# Substitutions in a minibinder against endoribonuclease YbeY

Target, endoribonuclease YbeY from Betaproteobacteria: MSKAKLELTVQQSESWPGLPTKRDIRRWILASLLEDANVTVRLIDEDEGRELNRYFRDRNKATNVLTFPYGETTPLSADIALCIPVIRGEAKKQNKTFHDHFAHLCVHATLHFQDFSHEEDAEREIMEGMEIDILEKMGIPNPYEQDFESNPT

Starting binder: MKTKKELIKEALEILSFREQALIVVDYLEKNEGKTFDLSKDLETLFKEAMEALKKQSPDVRWEVIVLRGKAIHKYSKLIKEVEAEQ

Predicted complex (target, then binder):
């Protein structure tokens, strides 16, 4: 069975320590693809994330990921904005490594731009199940179970 | 020549997603000097615009993302007014 082909560009507005490699990001996105795709991942700071979220969602706070798909023809094309400070903060708060949380958001964004929905409960459960399965095959823990372990006292 | 409010109303009646309709309206407004066949439905124009962006460099697409966001935010009040008239 042939794997999907991915052309990946990674851009960043500034330098952060301890980022996953481009090879890591490629692996996570490829594992999530059903069709050939051209993807640009842009790593943004909190100010950029807040500005985009204000503009697109009318919310005055940064969000972890925004996805921007283009067209319907293959190869698929999308831009993914990942807000590094938000992702780090979430990983800490959820008792996850930055690496694992970043991987989850790459998988999530990739399923999202392929038109998987999470707006209704049934659709959300299907998409989350796909995320869990993809991540487990790559040795990354179920991102949704850690909420039950975050408060052991 | 149609007003901005009339274009937004037509877009909201035709397209499934409010953000997509506004992107098309803003694109049409900001691309003076280009001719679009307005006899086509707005969904087709949106599809053509997205396919055209697919061919642009990542830097150009990023600039367009910022402009799209500003346009959506700028027209948020007008969108609410049009929706309230429905």
């Amino acid at each position: 069975m042939s794997k999907a082909k991915l052309e990946l560009t990674v851009q960043q507005s500034e330098s952060w320590p301890g980022l996953p490699t481009k090879r890591d990001i490629r692996r996570w996105i490829l594992a999530s693809l059903l069709e050939d795709a051209n993807v640009t991942v842009r790593l943004i700071d909190e100010d950029e994330g807040r500005e985009l979220n204000r503009y697109f969602r009318d919310r005055n706070k940064a969000t972890n990921v925004l996805t921007f798909p283009y067209g319907e023809t293959t190869p698929l094309s999308a831009d993914i904005a990942l807000c590094i400070p938000v992702i780090r903060g979430e990983a800490k708060k959820q008792n996850k490594t930055f690496h694992d949380h970043f991987a989850h958001l790459c998988v999530h964004a990739t399923l999202h731009f392929q038109d998987f929905s999470h707006e209704e409960d049934a659709e959300r459960e299907i998409m989350e199940g796909m995320e869990i399965d993809i991540l487990e095959k790559m040795g990354i823990p179920n991102p949704y179970e850690q909420d039950f372990e975050s408060n052991p006292t | 020549m149609k007003t901005k409010k009339e274009l937004i109303k037509e877009a909201l009646e035709i397209l499934s997603f409010r953000e997509q309709a506004l992107i098309v309206v803003d694109y049409l407004e900001k691309n003076e000097g280009k001719t679009f066949d307005l006899s086509k439905d707005l969904e087709t124009l949106f599809k053509e615009a997205m396919e055209a962006l697919k061919k642009q460099s990542p830097d150009v697409r990023w600039e367009v993302i910022v402009l799209r966001g500003k346009a959506i935010h700028k027209y948020s009040k007008l969108i609410k007014e049009v929706e309230a008239e429905q």

All structures and outcomes here come from computational prediction and scoring of the interface, and none is confirmed by experiment.

## Glu19 to Trp, Glu51 to Lys, Lys70 to Ser

Problem: How does the starting binder respond to one substitution in each helix?

Solution: Predicted binding is far weaker. Originally, Glu19 has no steady contact, Glu51 hydrogen-bonds to target Glu72 and Thr73, and Lys70 rests against target Tyr55. The candidate cannot be placed reliably, leaving the cause open.

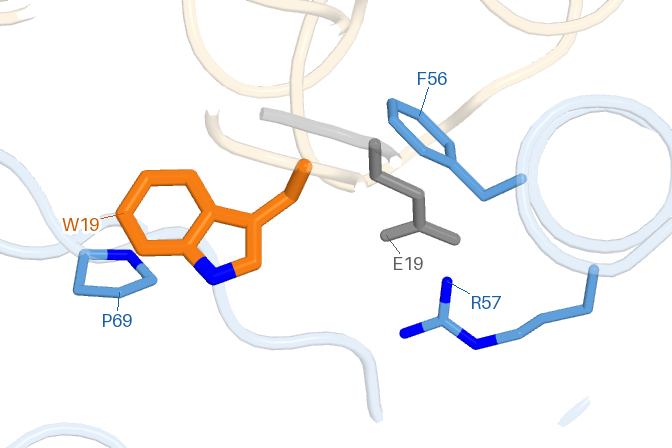
Glu19 to Trp, overlaid on the earlier pose near target Phe56, Arg57 and Pro69, with the old side chain gray, the new orange and target residues blue. Dashes in these pictures mark polar contacts in a single prediction; the text counts only contacts that most of the models share.

## Gln20 to Val, Trp62 to Tyr, Ile65 to Asn

Problem: What do more polar side chains in helix 3 do, alongside valine in helix 1?

Solution: The candidate ranks worse. Tyr62 keeps target Arg42 and Leu52 but loses Ile44 and Ala81. Asn65 trades packing against target Phe56 and Asp79 for a hydrogen bond to Tyr70. Binder position 20 stays out of steady contact, so reduced hydrophobic coverage is a plausible cause.

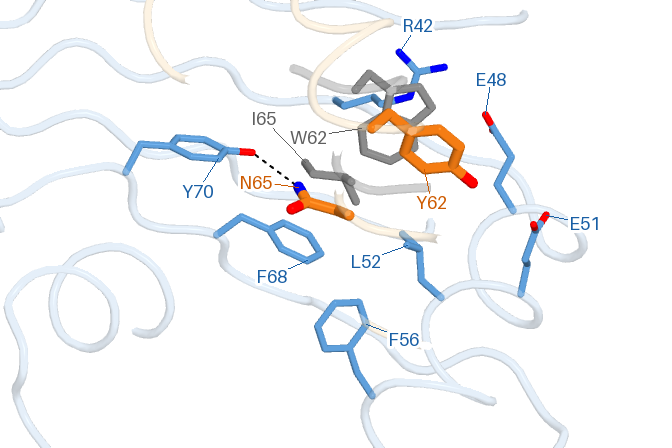
Trp62 to Tyr and Ile65 to Asn, with target Arg42, Leu52, Phe56 and Tyr70.

## Glu51 to Asn, Ile65 to Trp, Gly69 to Trp

Problem: How do added tryptophans in helix 3 fare, with asparagine in helix 2?

Solution: They score far below the running best. Ile65 lies against target Phe56, Phe68 and Asp79, while Gly69 grazes target Tyr55 and Phe56. Bulky rings may crowd this patch, though no dependable arrangement emerges to check.

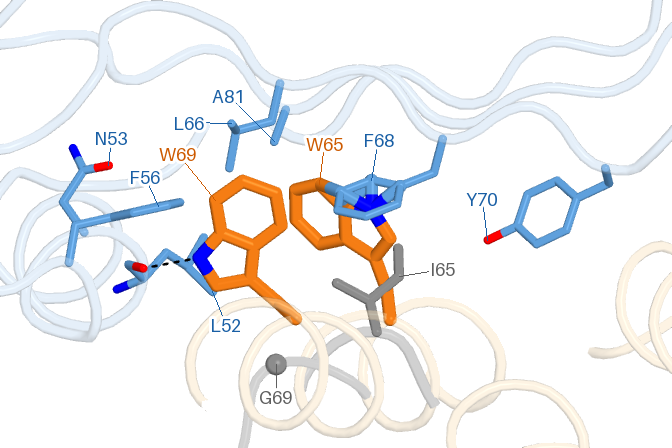
Ile65 to Trp and Gly69 to Trp, with target Leu52, Phe56 and Phe68.

## Glu51 to Lys

Problem: What does this charge reversal in helix 2 do alone?

Solution: The candidate is predicted to bind more tightly and becomes the running best. Lys51 gives up glutamate's contacts with the target's Gly71–Thr73 loop, while binder Ser76 gains a hydrogen bond to target Asp58. The lost contacts seem dispensable, but the gain has no clear local explanation.

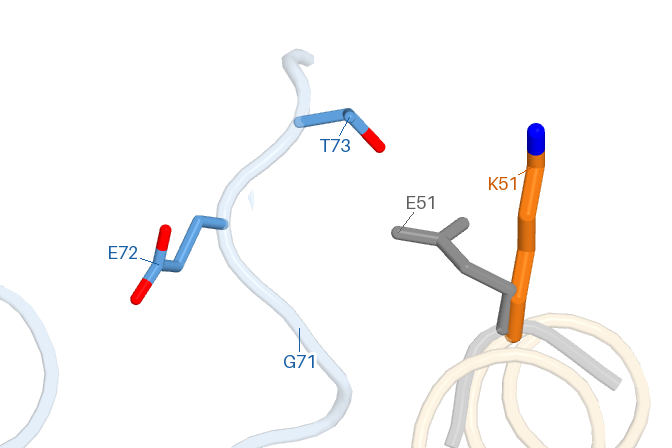
Glu51 to Lys, with target Gly71, Glu72 and Thr73.

## Trp62 to Gln, His73 to Ile, Ser76 to Lys

Problem: With Lys51 carried forward, what follows from these helix 3 substitutions?

Solution: The result is far inferior by the score, and its placement is uncertain. In the running best, Trp62 covers target Arg42, Ile44, Leu52 and Ala81, His73 meets target Arg54 and Tyr55, and Ser76 bonds to target Asp58. Losing tryptophan's broad ring may matter, but is not isolated.

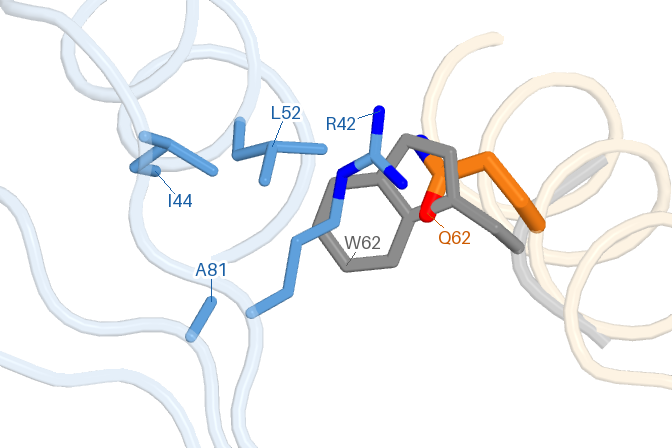
Trp62 to Gln, overlaid on the earlier pose, with target Arg42, Ile44, Leu52 and Ala81.

## Leu53 to His, Pro58 to Ala, Lys80 to Arg

Problem: How does this combination across helices 2 and 3 rank?

Solution: It ranks far worse, without a trustworthy bound structure. Beforehand, Leu53 touches target Tyr70, Pro58 touches target Thr40, and Lys80 forms a salt bridge with target Asp58. Arginine preserves the charge, so disturbed nonpolar packing is a reasonable suspicion.

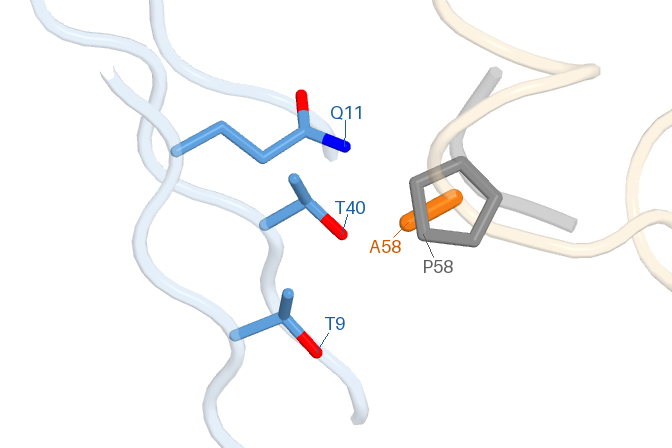
Pro58 to Ala, with target Thr9, Gln11 and Thr40.

## Leu53 to Phe, Lys70 to Ile, Ser76 to His

Problem: What comes of adding two rings and removing a charge?

Solution: Predicted binding is much weaker. Binder positions 53 and 70 still meet target Tyr70 and Tyr55, respectively. His76 touches target Asp58 without serine's hydrogen bond, while Trp62 gains one to target Glu48. These modest shifts do not explain so large a drop.

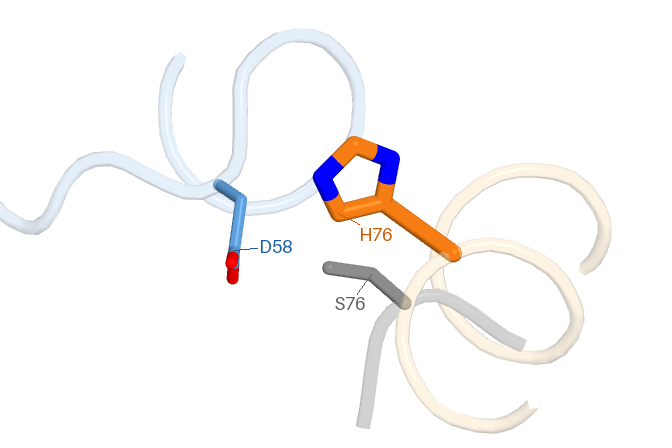
Ser76 to His, with target Asp58.

## Ile65 to Leu

Problem: Does moving a side-chain branch in helix 3 matter?

Solution: Yes, the candidate scores below the running best. Both isomers contact target Phe56 and Phe68, so the difference may lie in their finer fit against those rings.

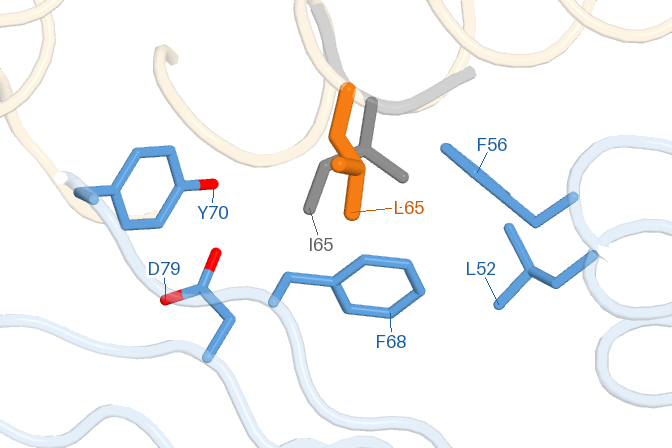
Ile65 to Leu, with target Leu52, Phe56 and Phe68.

## Asp59 to Gly

Problem: What happens with glycine near the start of helix 3?

Solution: The candidate is predicted to bind far more weakly and has no reliable placement. Glycine removes the side chain that hydrogen-bonds to target Gln11, and its flexibility may also loosen the helix.

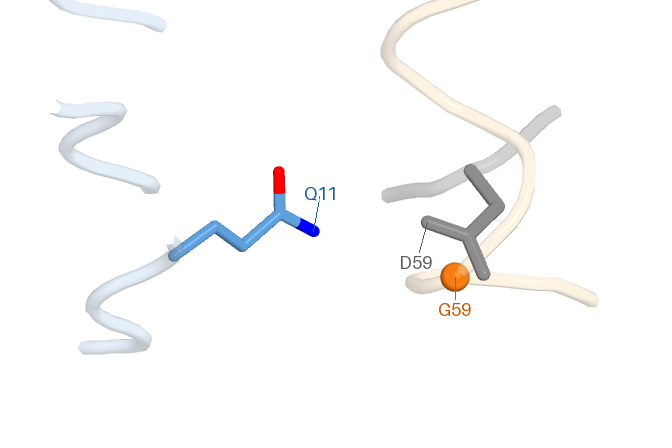
Asp59 to Gly, with target Gln11.

## Leu53 to Phe

Problem: How does this helix 2 substitution fare by itself?

Solution: It ranks far worse. Leu53 nestles against target Tyr70, whereas with Phe53 the complex becomes uncertain. Every candidate with a ring here drops sharply, suggesting that leucine's aliphatic shape fits better.

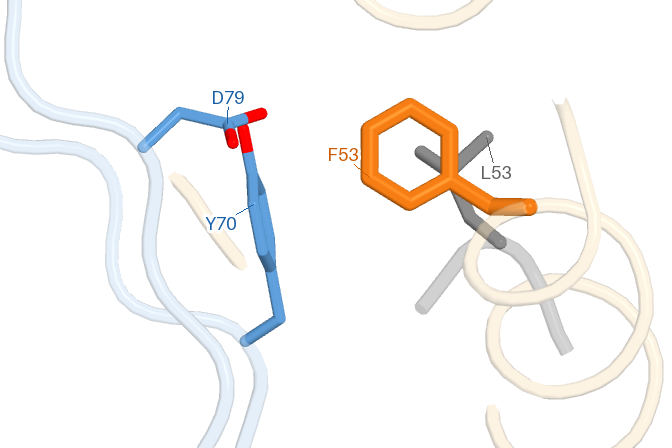
Leu53 to Phe, with target Tyr70 and Asp79.

## Lys34 to Tyr, Ile65 to Leu, Ser76 to Arg

Problem: What if Leu65 comes with a loop tyrosine and a helix 3 arginine?

Solution: The score is about level, and the running best stays. Binder position 34 makes no steady contact, and Leu65 retains target Phe56 and Phe68. Arg76 replaces serine's bond to target Asp58 with packing and hydrogen-bonds to the backbone of target Tyr55. That reach may offset leucine's cost.

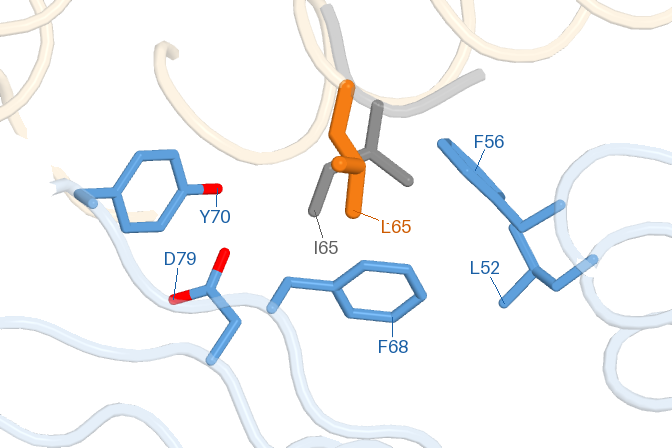
Ile65 to Leu, with target Phe56, Phe68 and Asp79.

## Arg61 to Tyr, Ile65 to Lys, Gly69 to Met

Problem: What results from changing successive turns of helix 3?

Solution: The candidate scores far below the running best and cannot be positioned confidently. Arg61 ordinarily pairs with target Asp79, hydrogen-bonds to target Thr40 and leans on target Tyr70. Losing that salt bridge, putting charge beside target Phe56 and Phe68, or filling glycine's space could each contribute.

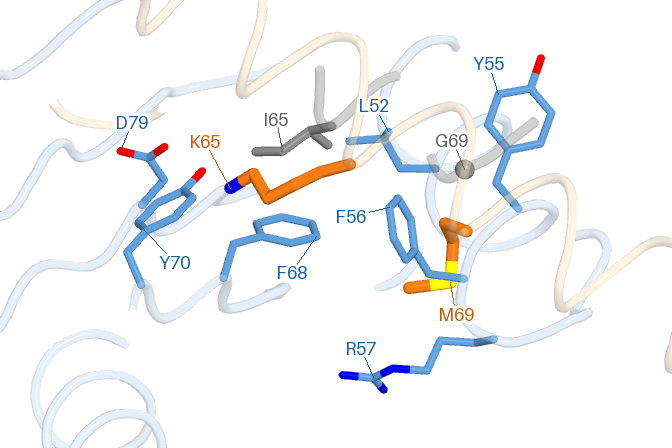
Ile65 to Lys and Gly69 to Met, overlaid on the earlier pose, with target Tyr55, Phe56 and Phe68.

## Lys70 to Leu

Problem: How does leucine compare with lysine here in helix 3?

Solution: Predicted binding is far weaker, with no convincing complex. Lys70 lies along target Tyr55, and a flexible chain with a charged tip may suit that ring better than a branched hydrocarbon.

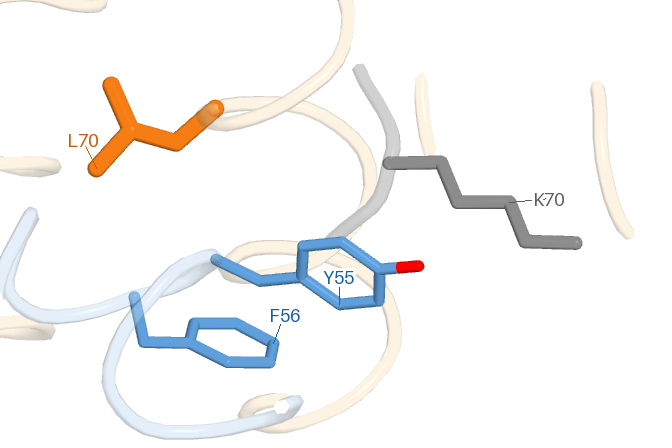
Lys70 to Leu, overlaid on the earlier pose, with target Tyr55 and Phe56.

## Leu15 to Glu, Ser76 to Arg, Lys77 to Glu

Problem: What does Arg76 do alongside glutamates in helices 1 and 3?

Solution: The candidate scores above the running best, and all three substitutions carry forward. Arg76 again exchanges serine's bond to target Asp58 for packing and reaches the backbone of target Tyr55. Binder position 15 remains without steady contact, while Glu77 brings a like charge near target Asp58. Arginine seems the likeliest contributor, though it is never tested alone.

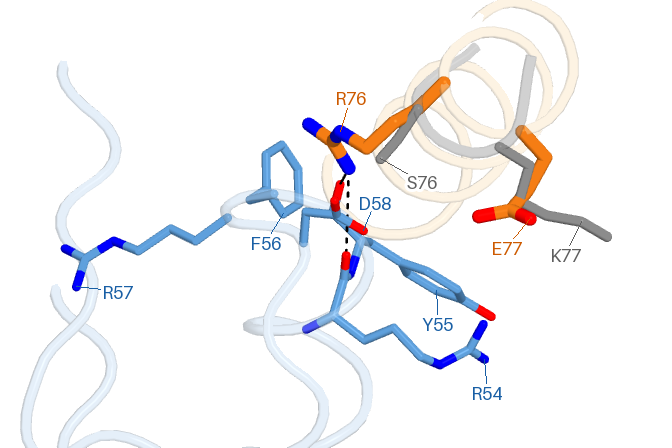
Ser76 to Arg and Lys77 to Glu, with target Tyr55 and Asp58.

## Lys70 to Arg, Ile72 to Tyr, Glu77 to Arg

Problem: How do these larger side chains along helix 3 compare?

Solution: They are far inferior by the score. Lys70 and Ile72 normally meet target Tyr55 and Phe56, and extra bulk may outweigh any attraction between Arg77 and target Asp58. The new geometry is too uncertain to tell.

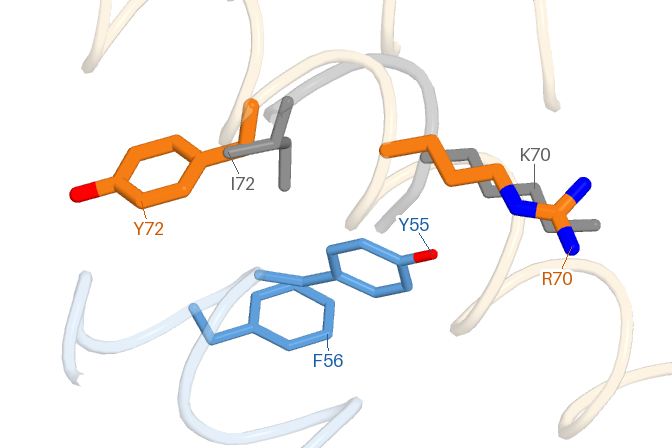
Ile72 to Tyr and Lys70 to Arg, with target Tyr55 and Phe56.

## Lys51 to Glu, Ile65 to Leu, Leu67 to Lys

Problem: What happens when Glu51 returns with these helix 3 substitutions?

Solution: Predicted binding is stronger, making this the running best. Glu51 regains the target's Gly71–Thr73 loop, Leu65 keeps target Phe56 and Phe68 but loses Asp79, and Arg61's backbone gains a hydrogen bond to target Tyr70. Binder position 67 has no steady contact either way. Since Glu51 and Leu65 each ranked worse in earlier single comparisons, context or an indirect effect of Lys67 may matter.

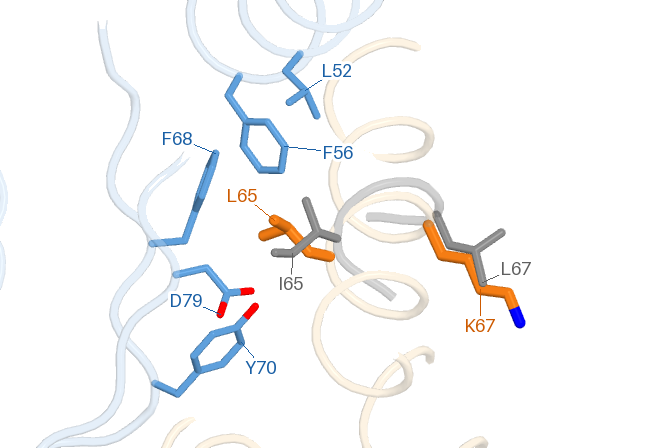
Ile65 to Leu and Leu67 to Lys, with target Phe56, Phe68 and Tyr70.

## Ala52 to Phe, Trp62 to Tyr, Leu65 to Phe

Problem: How does this aromatic set in helices 2 and 3 fare?

Solution: It ranks far worse. Tyr62 keeps target Arg42 and bonds to target Glu48, but loses tryptophan's packing against target Leu52, Phe68 and Asp79. Phe65 adds target Leu52, and binder position 52 stays without steady contact. The new contacts apparently cannot replace tryptophan's coverage, though the effects are not separated.

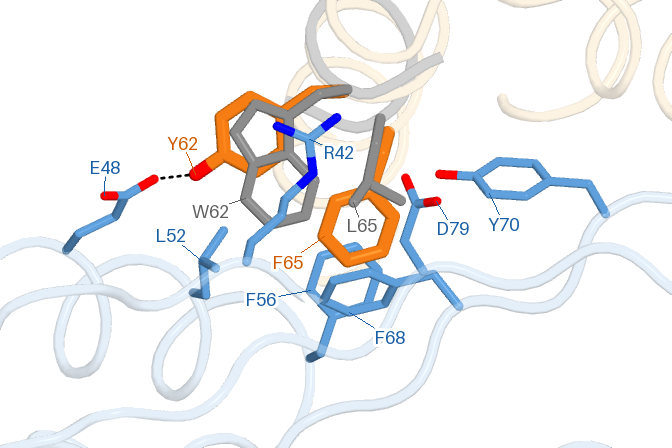
Trp62 to Tyr and Leu65 to Phe, with target Arg42, Glu48, Leu52 and Phe68.

## The resulting design

The overall best carries Leu15 to Glu, Ile65 to Leu, Leu67 to Lys, Ser76 to Arg and Lys77 to Glu. It scores far above the start, with a confidently predicted interface.

Final binder: MKTKKELIKEALEIESFREQALIVVDYLEKNEGKTFDLSKDLETLFKEAMEALKKQSPDVRWEVLVKRGKAIHKYRELIKEVEAEQ

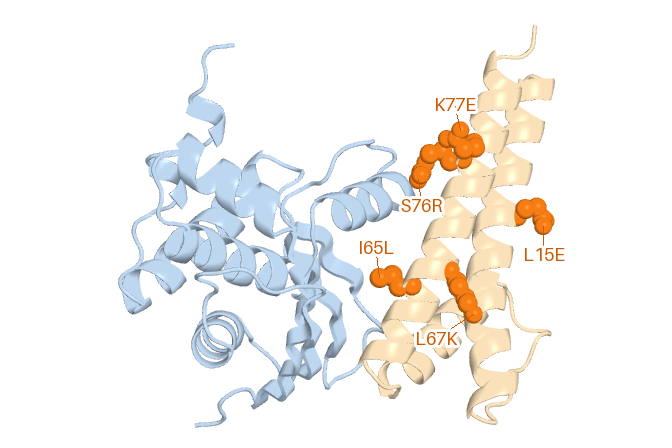
The final complex, with the target pale blue, the binder pale orange and side chains that differ from the start as orange spheres.

## What does this target want from a binder?

The predictions favor a helix 3 that covers the target's hydrophobic patch around Leu52, Phe56 and Phe68 with broad Trp62, isoleucine or leucine at 65, and Ile72, leaving Gly69 small. Around these, they favor Asp59 facing target Gln11, Arg61 paired with target Asp79, Lys70 and Arg76 at target Tyr55, and Lys80 paired with target Asp58. From helix 2, aliphatic Leu53 meets target Tyr70, while position 51 accepts either charge, depending on context.

The clearest things to avoid, by the predictions, are phenylalanine at binder position 53, glycine at 59 and leucine at 70. Smaller residues at 62, polar or aromatic ones at 65 and bulk at 69 also accompany lower scores, although that evidence comes only from combined substitutions.